Designing an antibody Fv against a Bacillus cereus group DUF2314 protein

The target is a DUF2314 domain-containing protein from the Bacillus cereus group: MYTLVDGLMQNKLHPETFEIPTKEELSSLRNGKIVKLGFEEEGKLTERMWVSIVEVGSDRSEFKGVLDNIPAQLDTVKYQDVIEFEAKNILAIFED

The starting Fv, numbered sequentially along each chain, is: VH: EVQLQQSGADLVKPGASVKLSCTASGFTFLNSFIHWVKQRPEQGLEWIGRIWPIKGKIKYDPKFQGKATITTDTSSNTAYLQLSSLTSEDTAVYYCASELDTRPPALDYWGQGTSVTVSS VL: DIQMTQSPASLSASVGETVTITCRASGNVGFDLAWYQQKQGKSPQLLVYSKSSLADGVPSRFSGSGSGTQYSLKINSLQPEDFGSYYCQHSKRSPWTFGGGTKLEIK

Here is the predicted structure of the unmutated complex.
């Protein structure tokens, strides 16, 4: 069972070392945009992986996307799985 | 062990093209970005561009648009840099470098470099 | 495009001295700043990423600092193996650009 890193919480706890997108940057998200999420499984290193957005919720608080990376160690998520996530989980936005 | 193995030195004529290779091992090629960097004496390091192999997305420095073409062969974990219409200004060492997905963006590992000499 | 202005271009120092190399960016690069070392005849090697994080195996005598547009690499207690060239580089947006480099010669 994987979980997603709460980037907003990590930024609040570690503002000098944990960078996340601004609210303005997040407001530009739409289908086709690619974002980075942190995937965690018990006993394994966090994997930061890219996800292509395929659905943006009506209030921009919930998203669905497709995993664009091949997990190195994680067993509960695979390349091209559909990932459900929230704006707080977004660690970075892919340029172009 | 992470390794980026580049092709050997090339001596080429003006106006020709050359295709350099960079073969990766010891990391997940498809998850990484492969960058190309040019180094001339006195000019320092110049970023040419990068490719994300799994999505095929490429970015170039505008200075290299039309000069450089970056491609990959994902079945062999190899990235390529093709340089066209060669002139003496293309004489340089060319590096490939990997940007891994485990850290914030940086050029984490570098190949040994390929020397390209454009003769008159 | 963001330009990186690196200084000094060259520097001579004795073993045991402390030196500082600086980079100025023409626009805000935030955390997206790295430093590389290139010994003569070799490929560049990552020293610092995310402005201040040391790459694996880099001695603690190296430290990176800065924010916004002003960044520094500090080398405490220089050792003979620190001879070479140093480059800063931003990754804020394409194109990525390098500083002009600093050649460090050990007296």
């Amino acid at each position: 069972m994987y979980t997603l890193v709460d980037g907003l919480m990590q930024n609040k706890l570690h503002p000098e070392t944990f960078e996340i997108p601004t609210k303005e940057e997040l407001s530009s998200l739409r289908n086709g945009k690619i974002v980075k999420l942190g995937f965690e499984e018990e006993g394994k290193l966090t994997e930061r992986m890219w996800v292509s957005i395929v659905e943006v919720g009506s209030d921009r608080s919930e998203f669905k996307g497709v995993l664009d990376n091949i997990p190195a160690q994680l067993d509960t998520v695979k390349y091209q799985d559909v990932i459900e996530f929230e704006a707080k989980n977004i660690l970075a936005i892919f340029e172009d | 062990e992470v390794q980026l193995q580049q092709s050997g030195a090339d001596l080429v004529k003006p106006g020709a093209s050359v295709k350099l290779s960079c073969t990766a091992s010891g990391f997940t090629f498809l998850n990484s970005f492969i960058h190309w960097v040019k180094q001339r004496p006195e000019q320092g390091l110049e970023w040419i561009g990068r490719i994300w192999p799994i999505k095929g997305k490429i970015k170039y420095d505008p200075k290299f648009q039309g000069k450089a073409t970056i491609t990959t062969d994902t079945s062999s974990n190899t990235a390529y840099l093709q340089l066209s219409s060669l002139t003496s200004e293309d004489t340089a060492v060319y590096y490939c470098a990997s940007e891994l997905d485990t850290r914030p963006p940086a050029l984490d590992y570098w190949g040994q470099g390929t020397s390209v000499t454009v003769s008159s | 495009d963001i330009q990186m202005t690196q200084s000094p271009a060259s520097l001579s120092a004795s073993v045991g001295e402390t030196v500082t190399i600086t980079c100025r960016a023409s626009g805000n690069v935030g955390f997206d700043l790295a430093w590389y070392q290139q010994k003569q005849g070799k490929s560049p090697q990552l020293l610092v990423y995310s402005k201040s994080s040391l790459a694996d195996g880099v001695p603690s005598r190296f430290s990176g600092s800065g924010s916004g547009t002003q960044y520094s690499l500090k080398i405490n207690s220089l050792q003979p193996e620190d001879f070479g060239s140093y480059y800063c580089q931003h990754s804020k947006r394409s194109p990525w650009t390098f500083g002009g480099g600093t050649k460090l010669e050990i007296k």

All structures and binding effects described here are computed, not measured.

1. Heavy-chain L30Y and R50K together are predicted to make the binder less sticky toward the target. In the starting design, our first reference, Leu30 in CDR-H1 rests against target Ile70, while Arg50 in CDR-H2 only grazes target Phe94 and Glu95. The variant has no reliable pose, so its new contacts are unknown. Tyrosine may be too bulky beside Ile70, but either replacement could be responsible, and neither is kept.

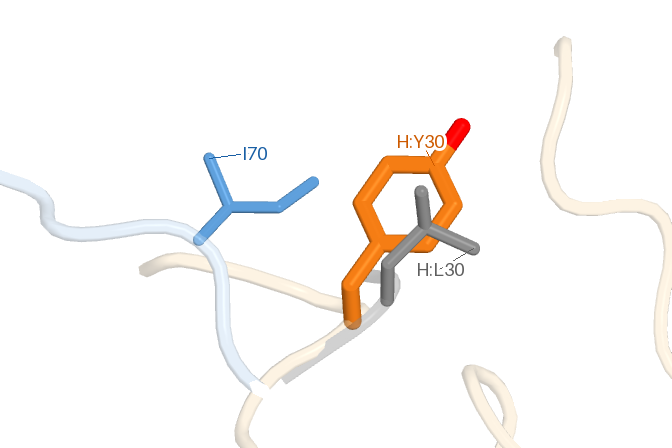
Heavy-chain L30Y beside target Ile70, with the old side chain gray, the new one orange and the target's residues blue. Dashes in these pictures mark polar contacts in a single prediction; a bond that most other predictions lack is treated as absent in the text.

2. Heavy-chain W52N with K59Y greatly weakens predicted binding. Both sit in CDR-H2, where Trp52 lies against target Ile34, Trp50, Asp68 and Phe94, and Lys59 against target Asp96. Again, the complex cannot be modelled with confidence. Asparagine offers little of tryptophan's broad nonpolar face, and tyrosine removes a positive charge next to an acid, so both are plausible causes. The reference stays.

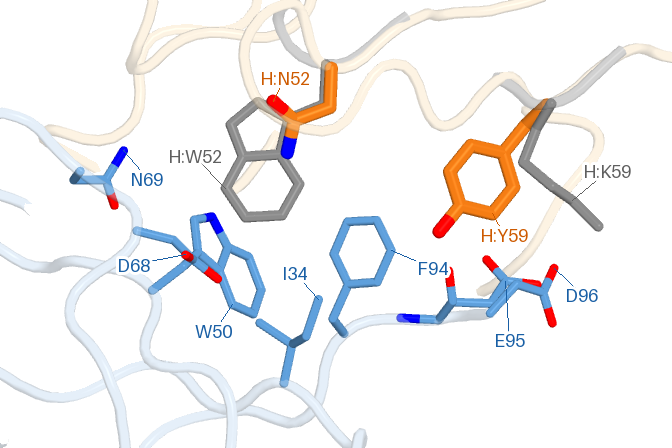
Heavy-chain W52N and K59Y, laid onto the reference pose near target Ile34, Trp50, Asp68, Phe94 and Asp96.

3. Swapping in heavy-chain I54R is expected to leave a much weaker binder. Ile54, in CDR-H2, packs against target Tyr79, and with arginine there the binding pose becomes uncertain. My inference is that this spot suits a nonpolar side chain and copes badly with a long, charged one that is costly to pull out of water. Isoleucine is retained.

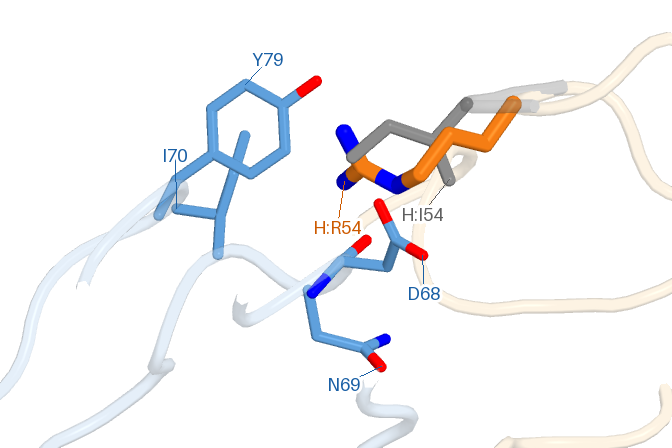
Heavy-chain I54R with target Asp68, Asn69, Ile70 and Tyr79.

4. Heavy-chain F33V and R50K render the binder less sticky in the model. Phe33 in CDR-H1 sits against the rings of target Trp50 and Phe94, whereas the shorter valine makes no lasting contact. Lys50 forms a salt bridge with target Glu95, which arginine only brushed. The lost packing may outweigh that new charge pair, though R50K is never tested alone and could carry its own cost. Both are dropped.

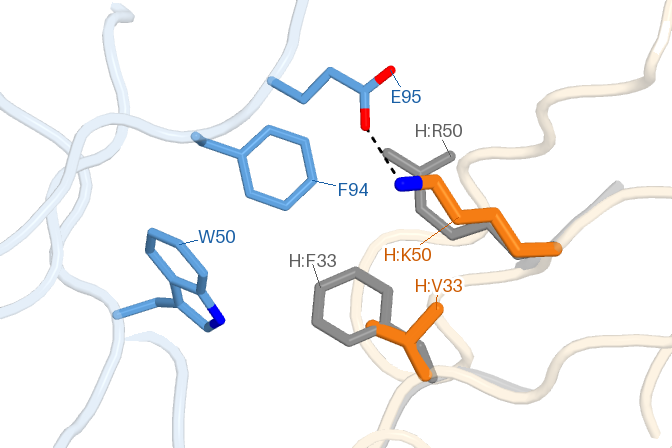
Heavy-chain F33V and R50K with target Trp50, Phe94 and Glu95.

5. Heavy-chain I54M with D101S greatly improves predicted binding. Met54 keeps the contact with target Tyr79 and also reaches Ile70, as might be expected of a longer, flexible, still nonpolar side chain. In CDR-H3, Asp101 was only skimming target Lys36, Arg48 and Asn69, despite the nearby positive charges. Ser101 hydrogen-bonds to Lys36 through its own backbone, and also to the backbone of Arg48. Heavy-chain Thr28 now meets target Ile70 too. The credit cannot be divided between the replacements, and both enter the new reference.

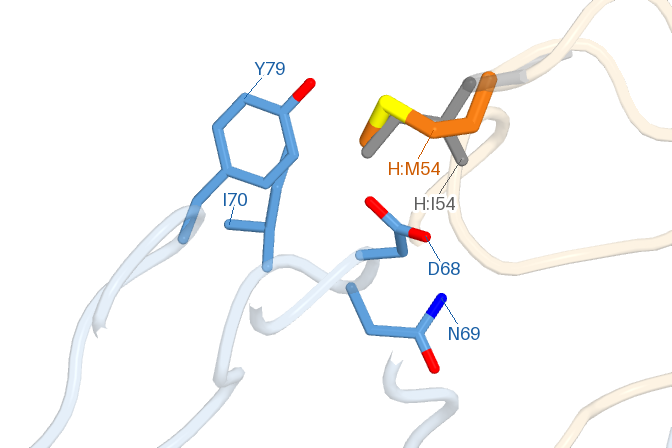
Heavy-chain I54M with target Asp68, Asn69, Ile70 and Tyr79.

6. Swapping in light-chain R93Y should, by prediction, leave about an equally good binder. Arg93 in CDR-L3 hardly reaches target Glu95, and neither does tyrosine. A charge this loosely engaged probably contributes little, even next to an acid. The reference keeps arginine.

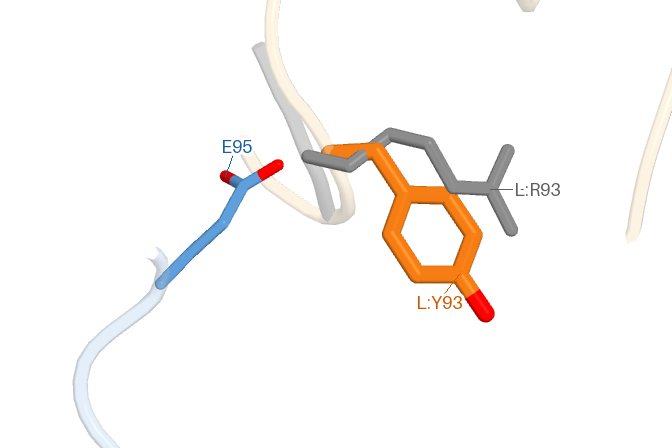
Light-chain R93Y near target Glu95.

7. Light-chain S94G leaves the modelled binder about as sticky as before. Ser94, also in CDR-L3, hydrogen-bonds to target Glu95 through both backbone and side chain. Glycine preserves only the backbone bond, and heavy-chain Lys59 slips off target Asp96. The serine hydroxyl therefore looks dispensable, but with nothing gained, the reference is unchanged.

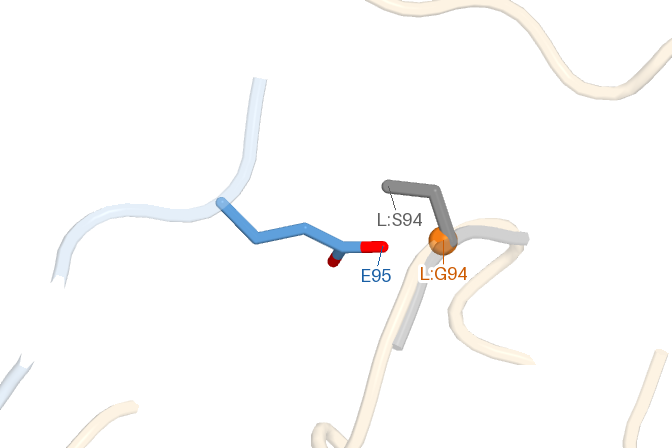
Light-chain S94G near target Glu95.

8. Heavy-chain F33Y with light-chain F31L sharply weakens computed binding. Tyr33 still packs against target Trp50 and Phe94, and adds a hydrogen bond to Trp50. In CDR-L1, Phe31 lay along target Glu16, Thr17 and Glu19, while leucine covers Thr17, Phe18 and Glu19 and bonds to Glu19 through its backbone. Elsewhere, heavy-chain Arg50 loses contact with target Phe94, and heavy-chain Ser101 loses its bond to target Arg48. The added hydroxyl might disturb the fit, but these contacts don't clearly explain so large a drop. Neither replacement is kept.

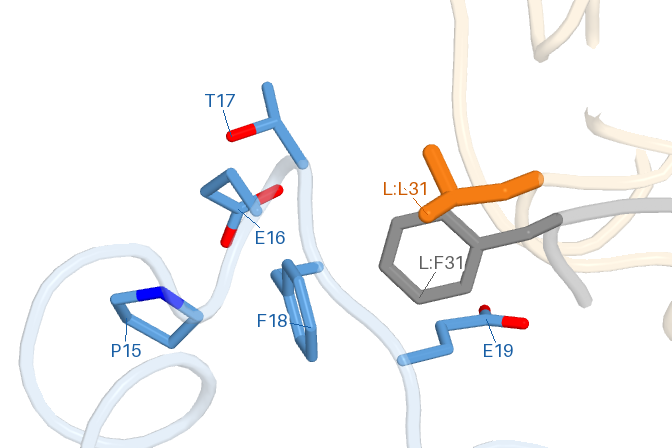
Light-chain F31L along target Pro15, Glu16, Thr17, Phe18 and Glu19.

9. Swapping in heavy-chain T28I is predicted to give a stronger binder. Thr28 in CDR-H1 touches target Ile70, and isoleucine extends that contact to Ala72. It keeps threonine's branched shape while trading the hydroxyl for more hydrocarbon, which plausibly suits these nonpolar loop residues. As the only replacement, it earns the credit, and this variant becomes the reference.

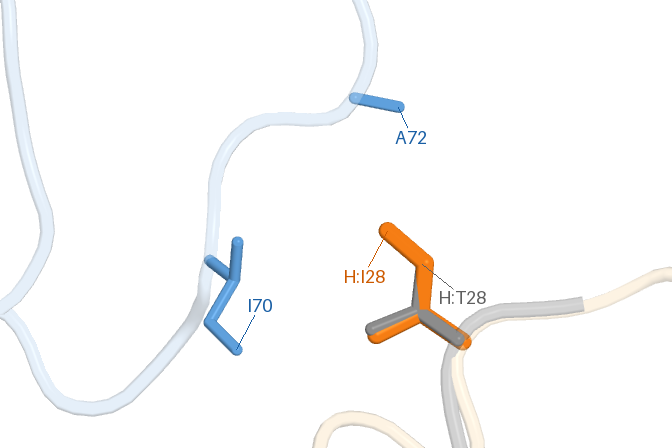
Heavy-chain T28I with target Ile70 and Ala72.

10. Heavy-chain W52R and light-chain F31Y make the binder far less sticky in the prediction. Arg52 forms a salt bridge with target Asp68 and a hydrogen bond to its backbone, but gives up tryptophan's packing against Ile34, Trp50 and Phe94. Its heavy-chain neighbours shift too: Phe33 leaves target Trp50, Lys55 stops packing against Asp68, Lys57 leaves Phe94, and Met54 picks up Asp68. Light-chain Tyr31 keeps target Thr17 and Glu19, trading Glu16 for a hydrogen bond to the Pro15 backbone. I suspect the new polar bonds cannot pay for the disrupted hydrophobic patch. The reference stands.

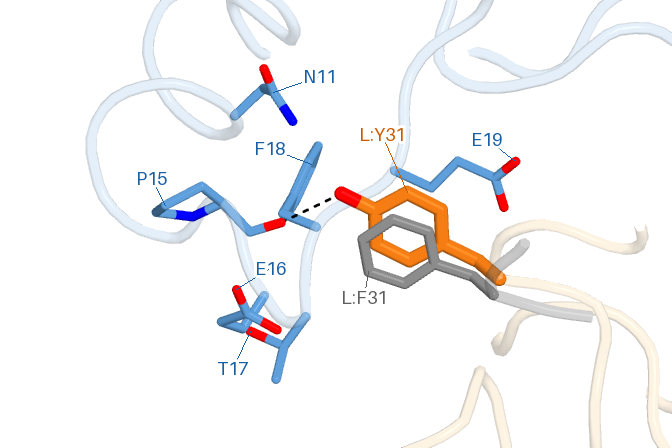
Light-chain F31Y with target Asn11 and the stretch from Pro15 to Glu19.

11. Heavy-chain T102S with light-chain F31I improves modelled binding. Position 102 in CDR-H3 only grazes target Arg48, as either threonine or serine. Light-chain Ile31 gives up target Glu16 but stays against Thr17 and Glu19, adding a bond from its backbone to Glu19. Heavy-chain Ser101 exchanges its bond to the target's Arg48 backbone for one to Asn69. The new bond to Glu19 may help, but leucine made it too in variant 8, so the contacts don't settle the cause. Both replacements are carried into the reference.

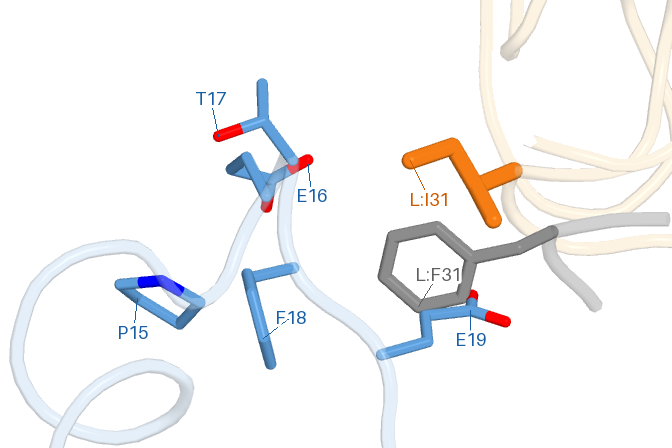
Light-chain F31I along target Pro15, Glu16, Thr17, Phe18 and Glu19.

12. Swapping in heavy-chain I28T and K55R is expected to leave a weaker binder. Thr28 holds target Ile70 but loses Ala72. In CDR-H2, Arg55 preserves lysine's packing and salt bridge with target Asp68 and adds a hydrogen bond to Ser52. Since I28T undoes the gain from variant 9, it is the likelier cause, and arginine's own effect remains unknown. Ile28 and Lys55 stay.

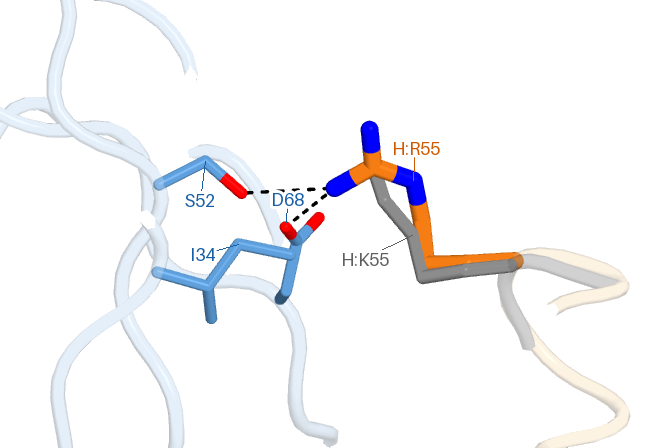
Heavy-chain K55R with target Ile34, Ser52 and Asp68.

13. With heavy-chain F33L and light-chain S94L, the binder is predicted to be neither much more nor much less sticky. Leu33 loses target Trp50 but holds Phe94, which valine could not do. Light-chain Leu94 keeps the backbone bond to target Glu95 and replaces the hydroxyl's bond with packing. So position 33 may need nonpolar reach more than an aromatic ring, although a loss there could be masked by a gain at 94. The reference does not change.

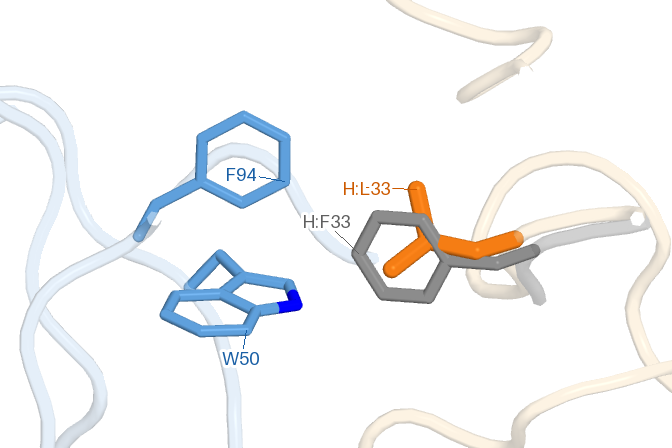
Heavy-chain F33L with target Trp50 and Phe94.

14. Heavy-chain W52K with S102W greatly weakens computed binding. Lysine removes the ring that lay against target Ile34, Trp50, Asp68 and Phe94, while tryptophan adds bulk where Ser102 scarcely met target Arg48. No dependable pose emerges. The result resembles the earlier variants lacking Trp52, though crowding at 102 could contribute. Both are discarded.

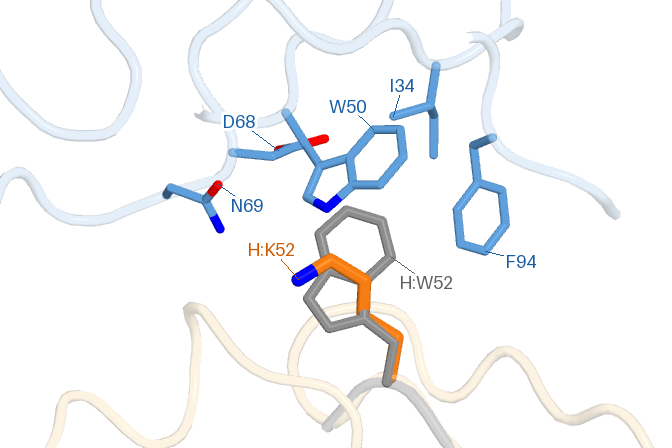
Heavy-chain W52K with target Ile34, Trp50, Asp68, Asn69 and Phe94.

15. Swapping in heavy-chain W52N alone leaves a far weaker binder in the model. Of tryptophan's target partners, asparagine retains only Phe94. The heavy chain rearranges around it: Arg50 forms a salt bridge with target Glu95, Lys55 meets Ile34, and Met54 moves from Ile70 to Asp68. These contacts evidently do not compensate. This variant isolates position 52, and it suggests that the large ring both covers the target's hydrophobic patch and positions its neighbours. Trp52 stays.

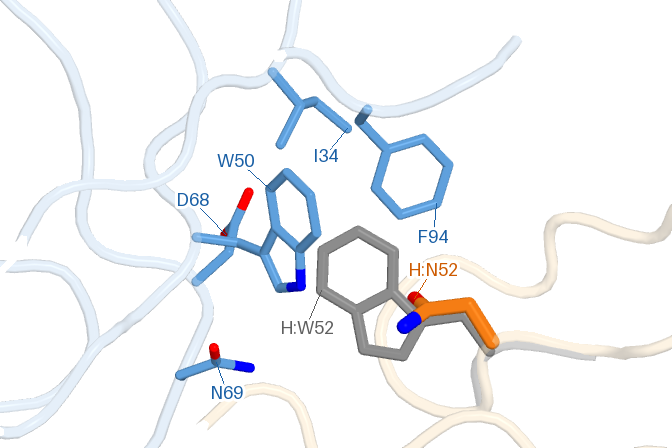
Heavy-chain W52N with target Ile34, Trp50, Asp68, Asn69 and Phe94.

16. Heavy-chain N31R and light-chain G30A render the binder much less sticky by prediction. Asn31 in CDR-H1 packs against target Asn69 and Ile70, hydrogen-bonding to Asn69 and the Ile70 backbone. Arginine keeps the Ile70 contacts, reaches Ala72 and forms a salt bridge with Glu47, but abandons Asn69. Light-chain position 30 in CDR-L1 stays at the fringe of target Glu19. Losing asparagine's close fit is a plausible cause, though replacing glycine could also strain the light-chain loop. Neither is adopted.

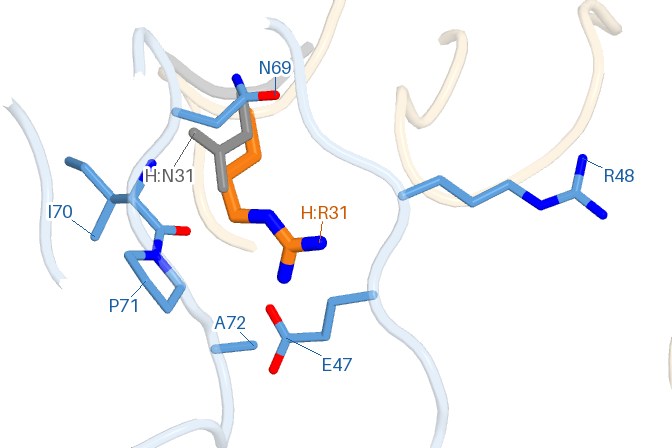
Heavy-chain N31R with target Glu47, Arg48 and the stretch from Asn69 to Ala72.

The best design overall is variant 11, carrying heavy-chain T28I, I54M, D101S and T102S and light-chain F31I. It is predicted to bind far better than the start, with a confidently modelled interface. Its sequence is: VH: EVQLQQSGADLVKPGASVKLSCTASGFIFLNSFIHWVKQRPEQGLEWIGRIWPMKGKIKYDPKFQGKATITTDTSSNTAYLQLSSLTSEDTAVYYCASELSSRPPALDYWGQGTSVTVSS VL: DIQMTQSPASLSASVGETVTITCRASGNVGIDLAWYQQKQGKSPQLLVYSKSSLADGVPSRFSGSGSGTQYSLKINSLQPEDFGSYYCQHSKRSPWTFGGGTKLEIK

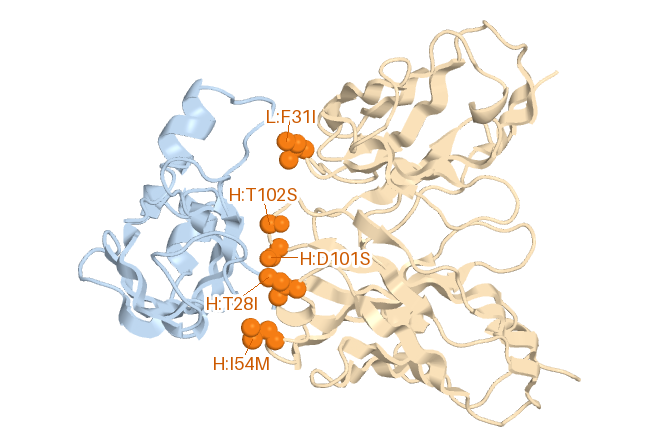
The final complex, with the target pale blue, the binder pale orange and the side chains that differ from the start as orange spheres.

For this target, the predictions favor a hydrophobic centre built on heavy-chain Trp52, covering target Ile34, Trp50 and Phe94, with phenylalanine or possibly leucine at heavy-chain 33. They also favor nonpolar side chains around target Ile70, Ala72 and Tyr79, supplied by heavy-chain Ile28, Leu30 and Met54. Small polar residues, heavy-chain Asn31 and Ser101, provide hydrogen bonds to target Asn69 and its surroundings.

Around that centre, the best model pairs lysines with the target's acids: heavy-chain Lys55 with Asp68, heavy-chain Lys57 with Asp96, and light-chain Lys51 with Glu16. None of these pairs is tested in isolation. Light-chain Ile31 lies along target Thr17 and Glu19, while light-chain 93 and 94 appear tolerant, with 94 bonding to target Glu95 through its backbone.

Above all, the predictions argue against giving up heavy-chain Trp52 or putting arginine at heavy-chain 54. Valine or tyrosine at heavy-chain 33 and arginine at heavy-chain 31 are also suspect, though each is seen only alongside another replacement. Be wary of trading a close fit for a salt bridge, since the variants here that gain one while losing existing contacts are all predicted to bind less well.